# Side-chain changes in a minibinder against bacterial single-stranded DNA-binding protein

The starting design is a 63-residue minibinder with a helix and five strands, the last of which pairs with a strand of the target, bacterial single-stranded DNA-binding protein. All structures and binding changes described here are computed predictions, not experimental observations.

Target sequence: MKNQVTLIGYVGSEPETRAYPSGDLVTSISLATSEKWRDRQSNELKEHTEWHRVVFRDRGGFKLGLRAKDLIQKGAKLFVQGPQRTRSWEKDGIKHRLTEVDADEFLLLDSVNKASEPSATDDAGSQTNWAQTYPEPDF

Starting design: DVLRLFDFLGWDPEDAEYYRYDDGDAYYVEHDGNYYVIYVDDEGIYAYKIVDGEPNLIYAKMQ

Co-folded model of the target and the binder:
């Protein structure tokens, strides 16, 4: 069986972050996706925007909730993937349901589409061994 | 996996330099004047864009 949602869209709300007593973070966003099509009956262009609740959770050493809190801003273009989850609870005799995408993967699409900042002096210097100047991952 | 990420971003794997570490792997990529580092360990895949010599996280995937 498979449960996987893939979304590319724009962040429509300021991220909201909560902490569990353990210190684990959960960051939530609203993500907008839009579709356009030509209606067969009217021959008009139509558009629909769907709003998705996406959550980023810390999971042990994988600090996705913290990373999302620090990196995601309203208006950002984002790739997200993860299972769809529906939470349910009852309060004051009222049943509540909330459907969300529980992200396990994300990409900040704006960051990869930007060109490098131009050098002010253009003194490029040697770029030999640039890969050797970056640190090993911090585990 | 990392090849899927390269394909999604339009990066050529031939442009990447690969290094193996005790705890994982790294891929160093130059694309369109930008520099990136992709780290892979047991917990996930992480990609950083190098901006003014500083690594900025742009991608994460839990494994």
């Amino acid at each position: 069986m498979k449960n996987q949602v893939t979304l590319i869209g724009y962040v429509g709300s300021e991220p909201e972050t909560r902490a569990y007593p353990s210190g684990d973070l959960v960051t939530s966003i609203s993500l907008a996706t839009s579709e356009k099509w030509r209606d067969r009956q009217s021959n008009e262009l139509k558009e629909h925007t769907e709003w998705h609740r996406v959550v980023f959770r810390d999971r042990g050493g994988f600090k996705l909730g913290l990373r999302a809190k620090d990196l995601i801003q309203k208006g950002a273009k984002l790739f997200v993937q993860g299972p769809q989850r529906t939470r349910s609870w009852e309060k004051d005799g009222i049943k509540h349901r909330l459907t969300e995408v529980d992200a396990d993967e994300f990409l900040l699409l704006d960051s990869v589409n930007k060109a490098s900042e131009p050098s002010a002096t253009d003194d490029a210097g040697s770029q030999t061994n640039w890969a050797q100047t970056y640190p090993e991952p911090d585990f | 996996d990392v090849l899927r990420l390269f394909d999604f971003l339009g990066w050529d794997p031939e442009d990447a330099e690969y290094y193996r570490y005790d705890d994982g792997d790294a891929y160093y990529v130059e694309h369109d004047g930008n520099y990136y580092v992709i780290y892979v360990d047991d917990e996930g895949i992480y990609a950083y864009k190098i901006v003014d010599g500083e690594p900025n996280l742009i991608y994460a995937k839990m494994q």

Binder I58, A60 and M62 form backbone hydrogen bonds with target L108, F106 and D104, respectively. On the binder's helix, F8 and L9 cover a hydrophobic patch around target L107, and R4 forms a salt bridge with target E105. The target segment from W130 to F139 lies across the binder's tyrosine-rich sheet. Each variant is built on and compared with the working design, the best so far.

## 1. N34Q, Y39L, I58Y

Binder N34 hydrogen-bonds to target K114 and S116, Y39 meets target P135 and P137, and I58 rests against target L107 and S111. The variant comes out behind in the prediction and is dropped. It cannot be placed reliably; one possibility is that tyrosine crowds the paired strands.

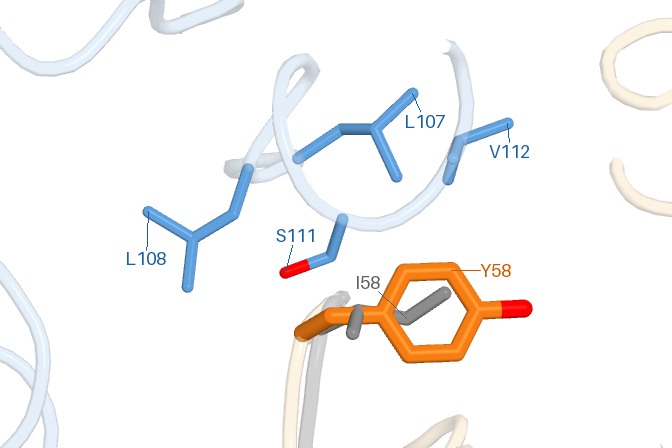
I58Y beside target L107, L108, S111 and V112, with the old side chain gray, the new one orange and target residues blue. Throughout, dashed lines are the polar contacts of just the one model drawn; the text follows the consensus of the predictions, so the two can differ.

## 2. L9Y, G33Q, Y36I

Binder L9 sits against target L107 and V112, while G33 grazes target S116 and Y36 skims target V112 and W130. A large predicted loss follows, with no dependable binding geometry. Tyrosine may be too bulky for the helix contact, or replacing the loop glycine may strain a turn.

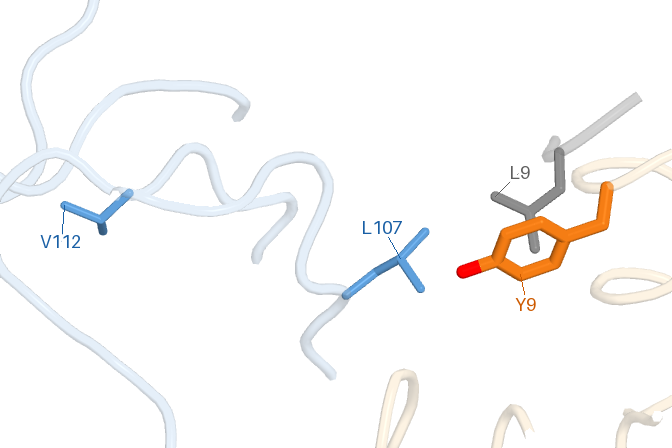
L9Y beside target L107 and V112.

## 3. V37I, D41E, K61R

These conservative changes affect strand residues that contact target W130, F139 and E105, respectively. The prediction is essentially unchanged, so the starting design stays. Binder I37 and P55 both gain target Y134, R61 keeps target E105, and E41 only brushes target P137 and F139. Small gains and losses may cancel.

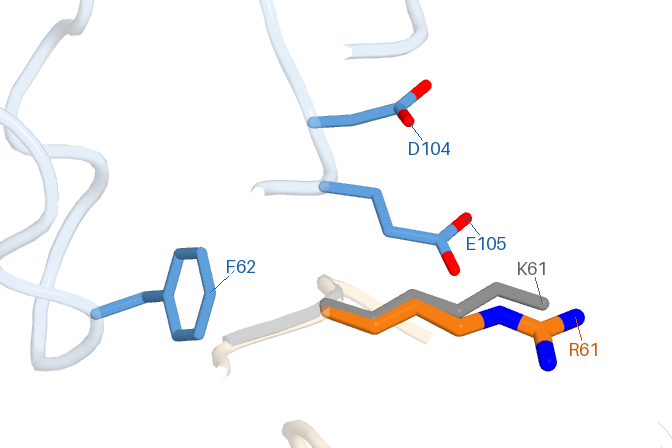
K61R with target F62, D104 and E105.

## 4. E43K, D52N, M62R

In the binder's loops, E43 touches target G61 and D52 has no lasting partner. M62, on the pairing strand, lies against target R59, F62 and D104. The result is a predicted gain, and this becomes the working design.

Binder R62 keeps the strand pairing and adds hydrogen bonds to the backbone of target R57 and A103, while K43 makes only glancing contact and N52 nothing steady. The new bonds plausibly outweigh repulsion from target R59 and binder Y59's lost contact with target F106, although no change is isolated.

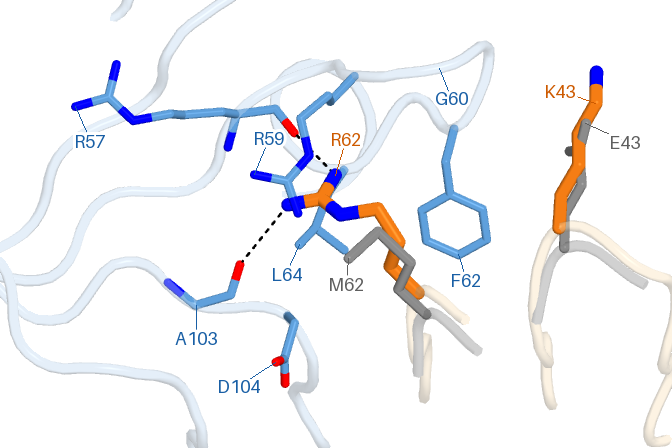
M62R and E43K with target R57, R59, G60, F62, A103 and D104.

## 5. N34V, Y39F, K61Y

Binder N34 hydrogen-bonds to target S116, Y39 rests on target P137, and K61 lies along target E105. The variant comes out level in the prediction and is not kept. Binder V34 gives up the hydrogen bonds, but F39 spans target P135 to P137, Y61 adds target D104, and Y46 reaches target R67. Broader packing may offset the lost polar contacts.

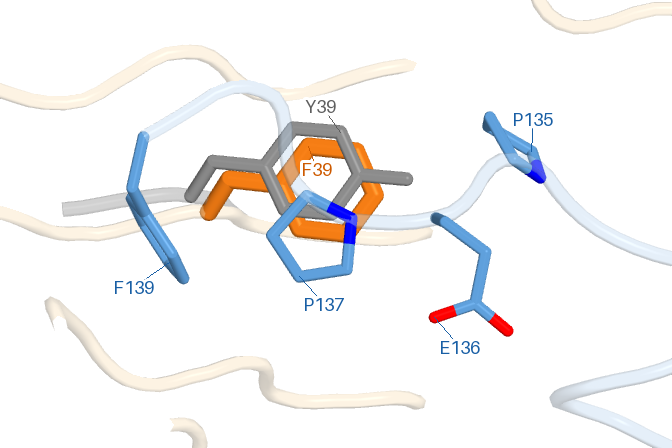
Y39F beside target P135, E136, P137 and F139.

## 6. L57Y, I58R, Y59R

All three positions lie on the pairing strand: L57 against target R67 and L71, I58 against target L107 and S111, and Y59 against target L107 and E105, hydrogen-bonding to the latter. The variant falls far behind in the prediction, and its placement is uncertain. Charged arginines probably make poor covers for the hydrophobic surface around target L107.

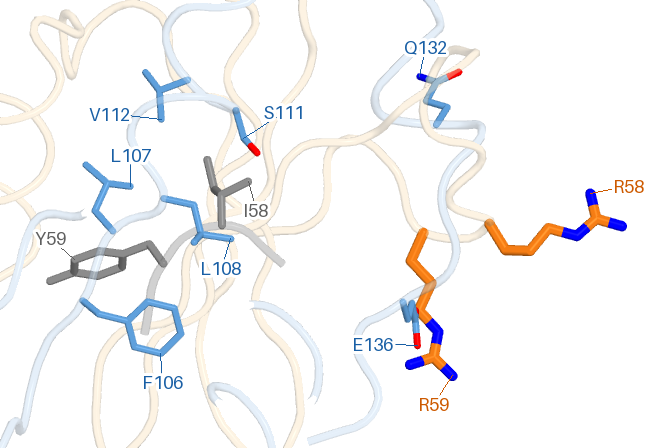
I58R and Y59R, overlaid on the earlier design's pose, near target F106, L107, L108 and S111.

## 7. Y21W, E54K

Neither binder Y21, on the first strand, nor E54, on the last, holds a steady target contact in the working design. Predicted binding stays about the same, and the changes are set aside. Binder W21 reaches target E136 and P137 and K54 brushes target Y134, while R62 loses its bond to target A103. The larger ring's contacts appear to bring little net benefit here.

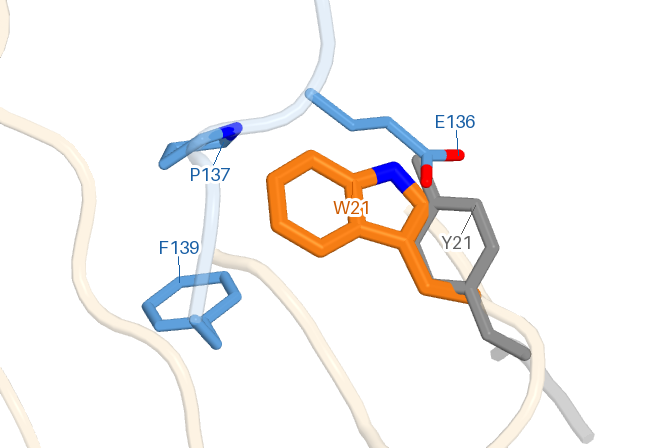
Y21W beside target E136, P137 and F139.

## 8. E30I, L57E, I58L

Binder E30 grazes target W130, L57 leans on target R67 and L71, and I58 covers target L107 and S111. The predicted loss is large, and no reliable arrangement emerges. Glutamate could in principle pair with target R67, but a charge beside target L71 may be costly. Leucine also favors strands less than the β-branched isoleucine it replaces.

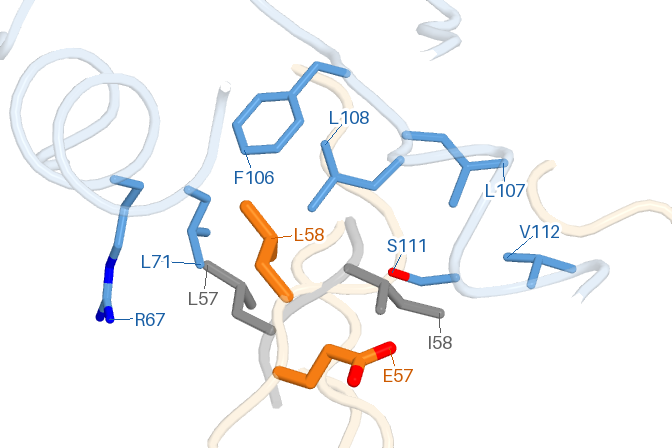
I58L and L57E, overlaid on the earlier design's pose, near target R67, L71, L107 and S111.

## 9. F8L, V51I, K61R

On the binder's helix, F8 contacts target F79, L107 and L109. V51 has no steady partner, and K61 lies along target E105. This variant comes out ahead in the prediction and is carried forward.

Binder L8 retains target F79 and L107, I51 stays out of contact, and R61 keeps target E105, while D23 now sits near the like-charged target E136. These contacts do not explain the gain.

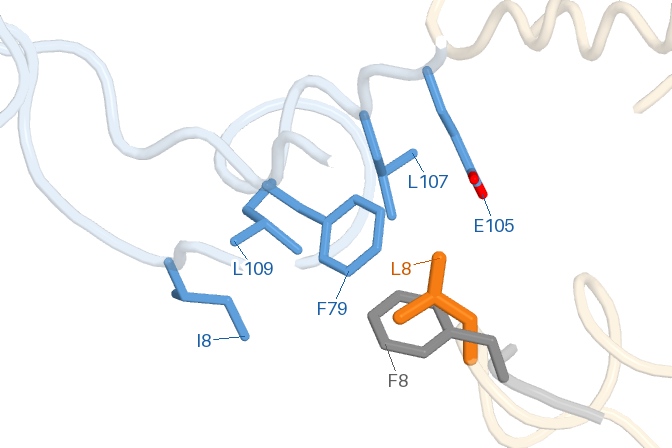
F8L among target I8, F79, L107 and L109.

## 10. Y21W, V37I

Binder Y21 now hydrogen-bonds to the backbone of target A131, and V37 only skims target W130. Together the changes give a predicted gain, and both are kept.

Binder W21 lies against target P135 and E136, and I37 meets target W130 and Y134. Binder G53 and P55 also engage that tyrosine, which suggests the segment settles more snugly on the sheet. Each change appeared earlier in a neutral variant, so the benefit may depend on their combination or surroundings.

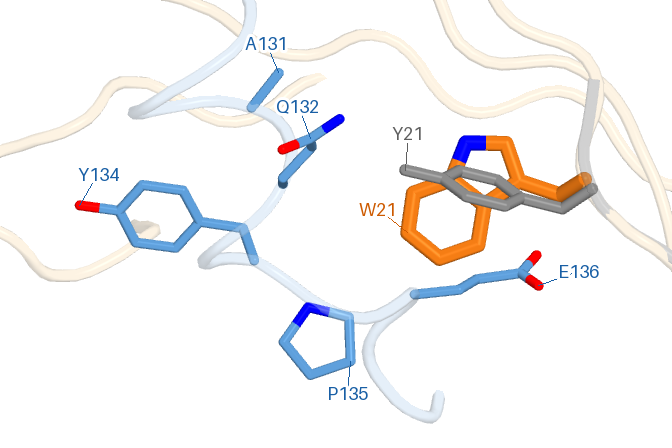
Y21W with target A131, Y134, P135 and E136.

## 11. W21Y, A47L, A60L

Binder W21 contacts target P135 and E136, A47 has no steady partner, and A60 pairs with target F106 and touches target F139. The prediction puts the variant ahead, making it the working design.

Binder L60 preserves the pairing and extends to target F62, L64 and R67, and R62 gains a bond to the backbone of target R59. Binder Y21 keeps target E136, while L47 grazes target L107 as L9 loses it. Leucine filling space that alanine left open at position 60 is a likely, though unisolated, explanation.

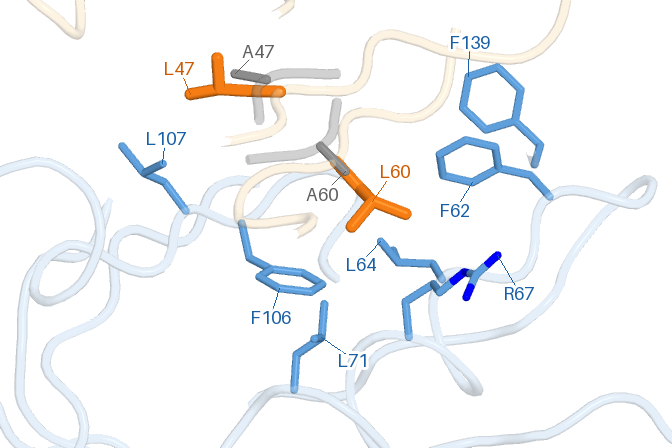
A60L and A47L among target F62, L64, R67, F106 and L107.

## 12. Y28L, Y39R, Y59S

Binder Y28 contacts target W130 and A131 and hydrogen-bonds to the backbone of target Y134. Y39 meets target P137 and F139, and Y59 spans target E105 to L107. Replacing these tyrosines brings a large predicted loss and leaves the complex poorly defined. Removing broad aromatic surfaces from several patches at once is probably responsible.

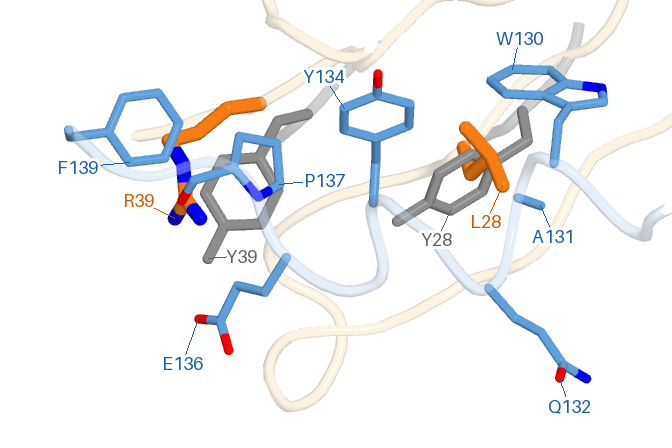
Y28L and Y39R, overlaid on the earlier design's pose, near target W130, Y134, P137 and F139.

## 13. L9M, K43W, I50V

Binder L9 touches target V112, K43 brushes the target loop from G60 to F62, and I50 meets target Y134. The variant comes out behind in the prediction. Binder M9 and V50 keep their partners and W43 rests more fully on the loop, but R62 loses its bonds to target R57 and R59, and Y59 loses target F106. The bulky tryptophan may disturb the nearby arginine.

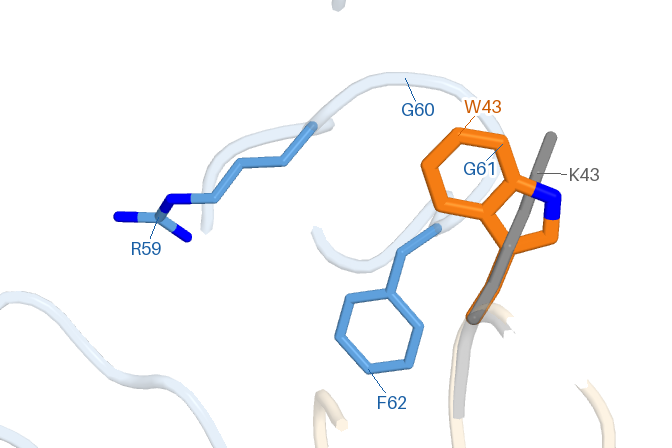
K43W beside target R59, G60, G61 and F62.

## 14. Y28F, K49I, I50K

Binder Y28 hydrogen-bonds to the target backbone at Y134, K49 does so at target S111 and K114, and I50 lies against target Y134. A large predicted loss results, without a trustworthy placement. Phenylalanine and isoleucine cannot make side-chain hydrogen bonds, and lysine puts charge into a hydrophobic contact; any of these could contribute.

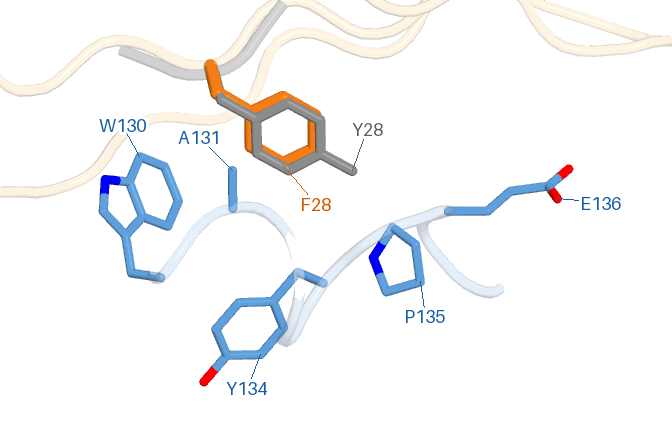
Y28F, overlaid on the earlier design's pose, near target W130, A131 and Y134.

## 15. R61I, R62L

Binder R61 lies along target E105, and R62 hydrogen-bonds to the backbone of target R57 and R59. The variant ends up far behind in the prediction, with its position unresolved. The end of the pairing strand seems to suit long side chains with polar tips, and leucine cannot replace arginine's side-chain bonds.

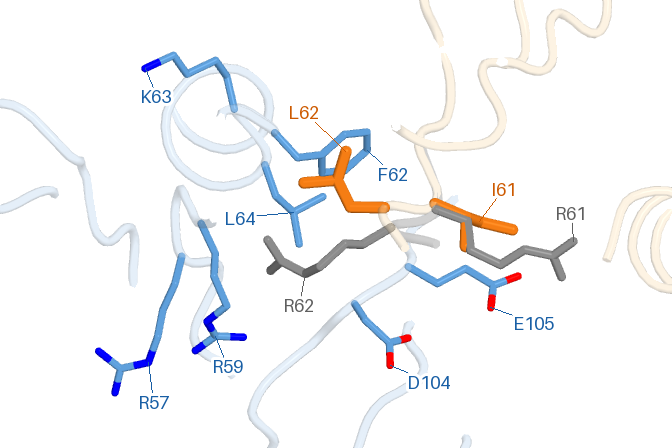
R62L and R61I, overlaid on the earlier design's pose, near target R57, R59, D104 and E105.

## 16. Y39F, Y46W, Y48R

Binder Y39 and Y48 both contact target P137 and F139, while Y46 meets target F62 and F139. The prediction shows a large loss and no settled geometry. Because Y39F was tolerated in variant 5, the added bulk at position 46 or the charge at 48 more likely disrupts this aromatic cluster.

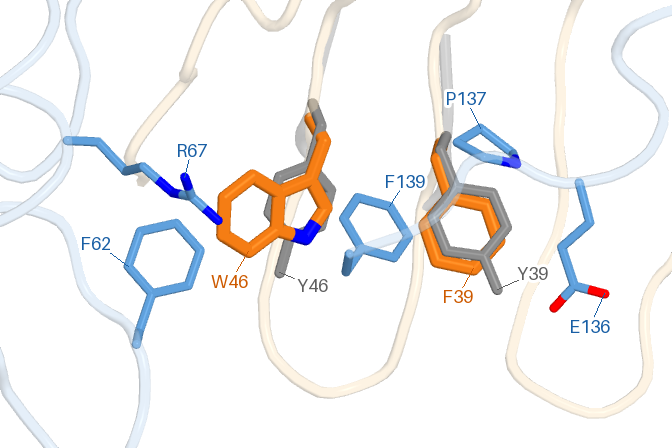
Y46W and Y39F, overlaid on the earlier design's pose, near target F62, P137 and F139.

## 17. Y19F, Y59S, R62M

Binder Y19 touches target A131, Y59 hydrogen-bonds to target E105 and covers target F106 and L107, and R62 bonds to target R57 and R59. This combination trails far behind in the prediction and cannot be positioned with confidence. Methionine was accommodated at position 62 in the starting design, so suspicion falls on Y59S, shared with variant 12.

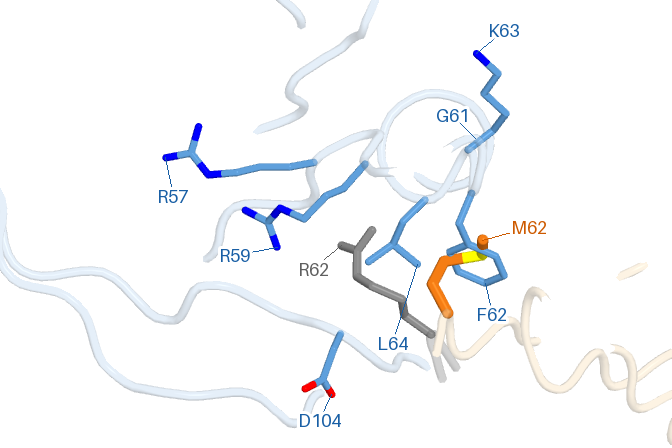
R62M, overlaid on the earlier design's pose, near target R57, R59, F62 and D104.

## 18. Y35L, I37W, R62Y

Binder Y35 and I37 contact target W130, I37 also meets target Y134, and R62 bonds to target R57 and R59. The outcome is a predicted loss. Binder L35 keeps its partner, but W37 trades target W130 for P135 to P137, while Y21 and G53 lose their target contacts. Binder Y62 retains strand pairing without arginine's extra bonds. Both crowding and lost hydrogen bonds may matter.

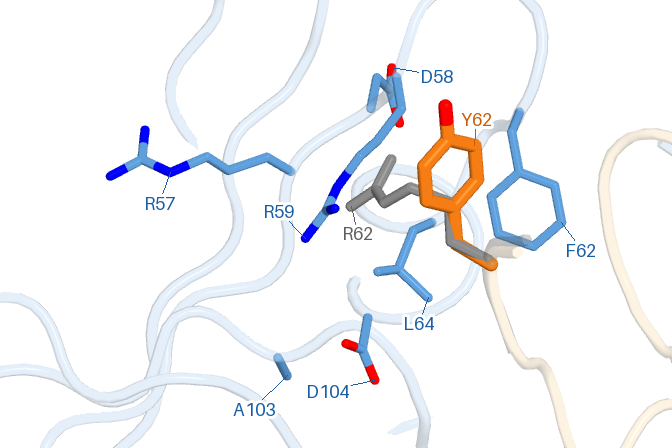
R62Y with target R57, R59, F62 and D104.

## 19. E30M, N52Y, I58M

Binder E30 has no steady partner, N52 grazes target E117, and I58 rests on target L107 and S111. The variant incurs a large predicted loss. Binder Y52 gains a hydrogen bond to target E117, but M58 leaves target L107 for L108 and V112. The binder shifts, losing contacts with target A131, Y134 and E136. Flexible methionine may position the strand less firmly than isoleucine.

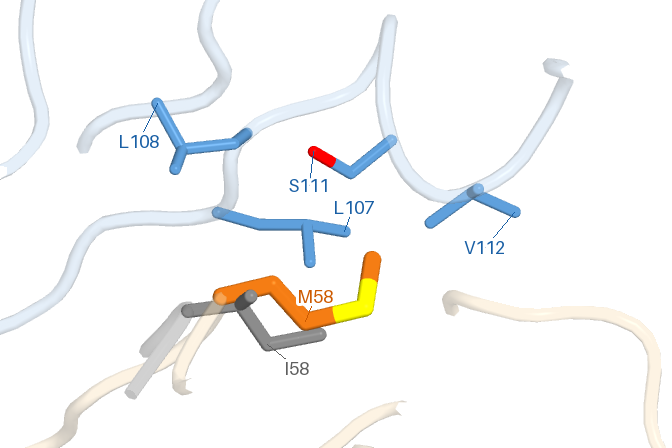
I58M beside target L107, L108, S111 and V112.

## The final design

Variant 11 is the best overall, far ahead of the start in the prediction and with a confidently modelled interface. It carries F8L, V37I, E43K, A47L, V51I, D52N, A60L, K61R and M62R.

Final sequence: DVLRLFDLLGWDPEDAEYYRYDDGDAYYVEHDGNYYIIYVDDKGIYLYKIINGEPNLIYLRRQ

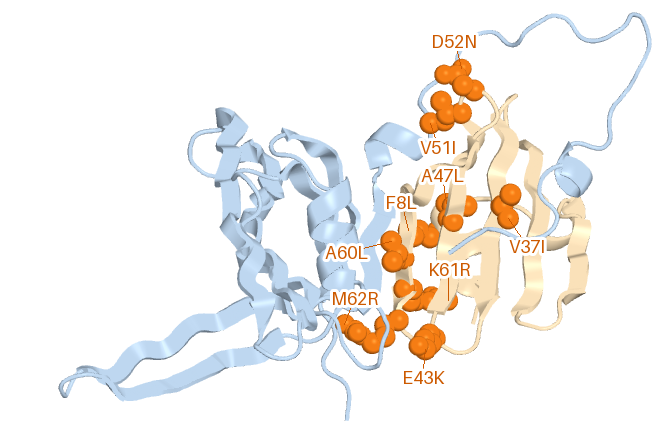
The final complex, with the target pale blue, the binder pale orange and side chains that differ from the start as orange spheres.

## What this target wants from a binder

The predictions favor a binder strand paired with target D104 to L108. Its preferred residues are leucine at 57 against the target helix, isoleucine at 58 and tyrosine at 59 over target L107, leucine at 60 reaching target F62 and L64, a long polar side chain at 61, and arginine at 62 bonding to the target backbone.

They also favor a sheet that cradles target W130 to F139, with tyrosines at binder positions 28, 39, 46 and 48 and isoleucines at 37 and 50. Leucines at 8 and 9 suit the binder's helix, and lysine at 49 supplies further hydrogen bonds.

Since changes came in groups, these individual preferences are inferences. The predictions argue against introducing charge into hydrophobic contacts, removing side chains that bond to the target backbone, and placing tryptophan at binder positions 37, 43 or 46. They also favor keeping binder I58, as every variant that replaced it came out behind.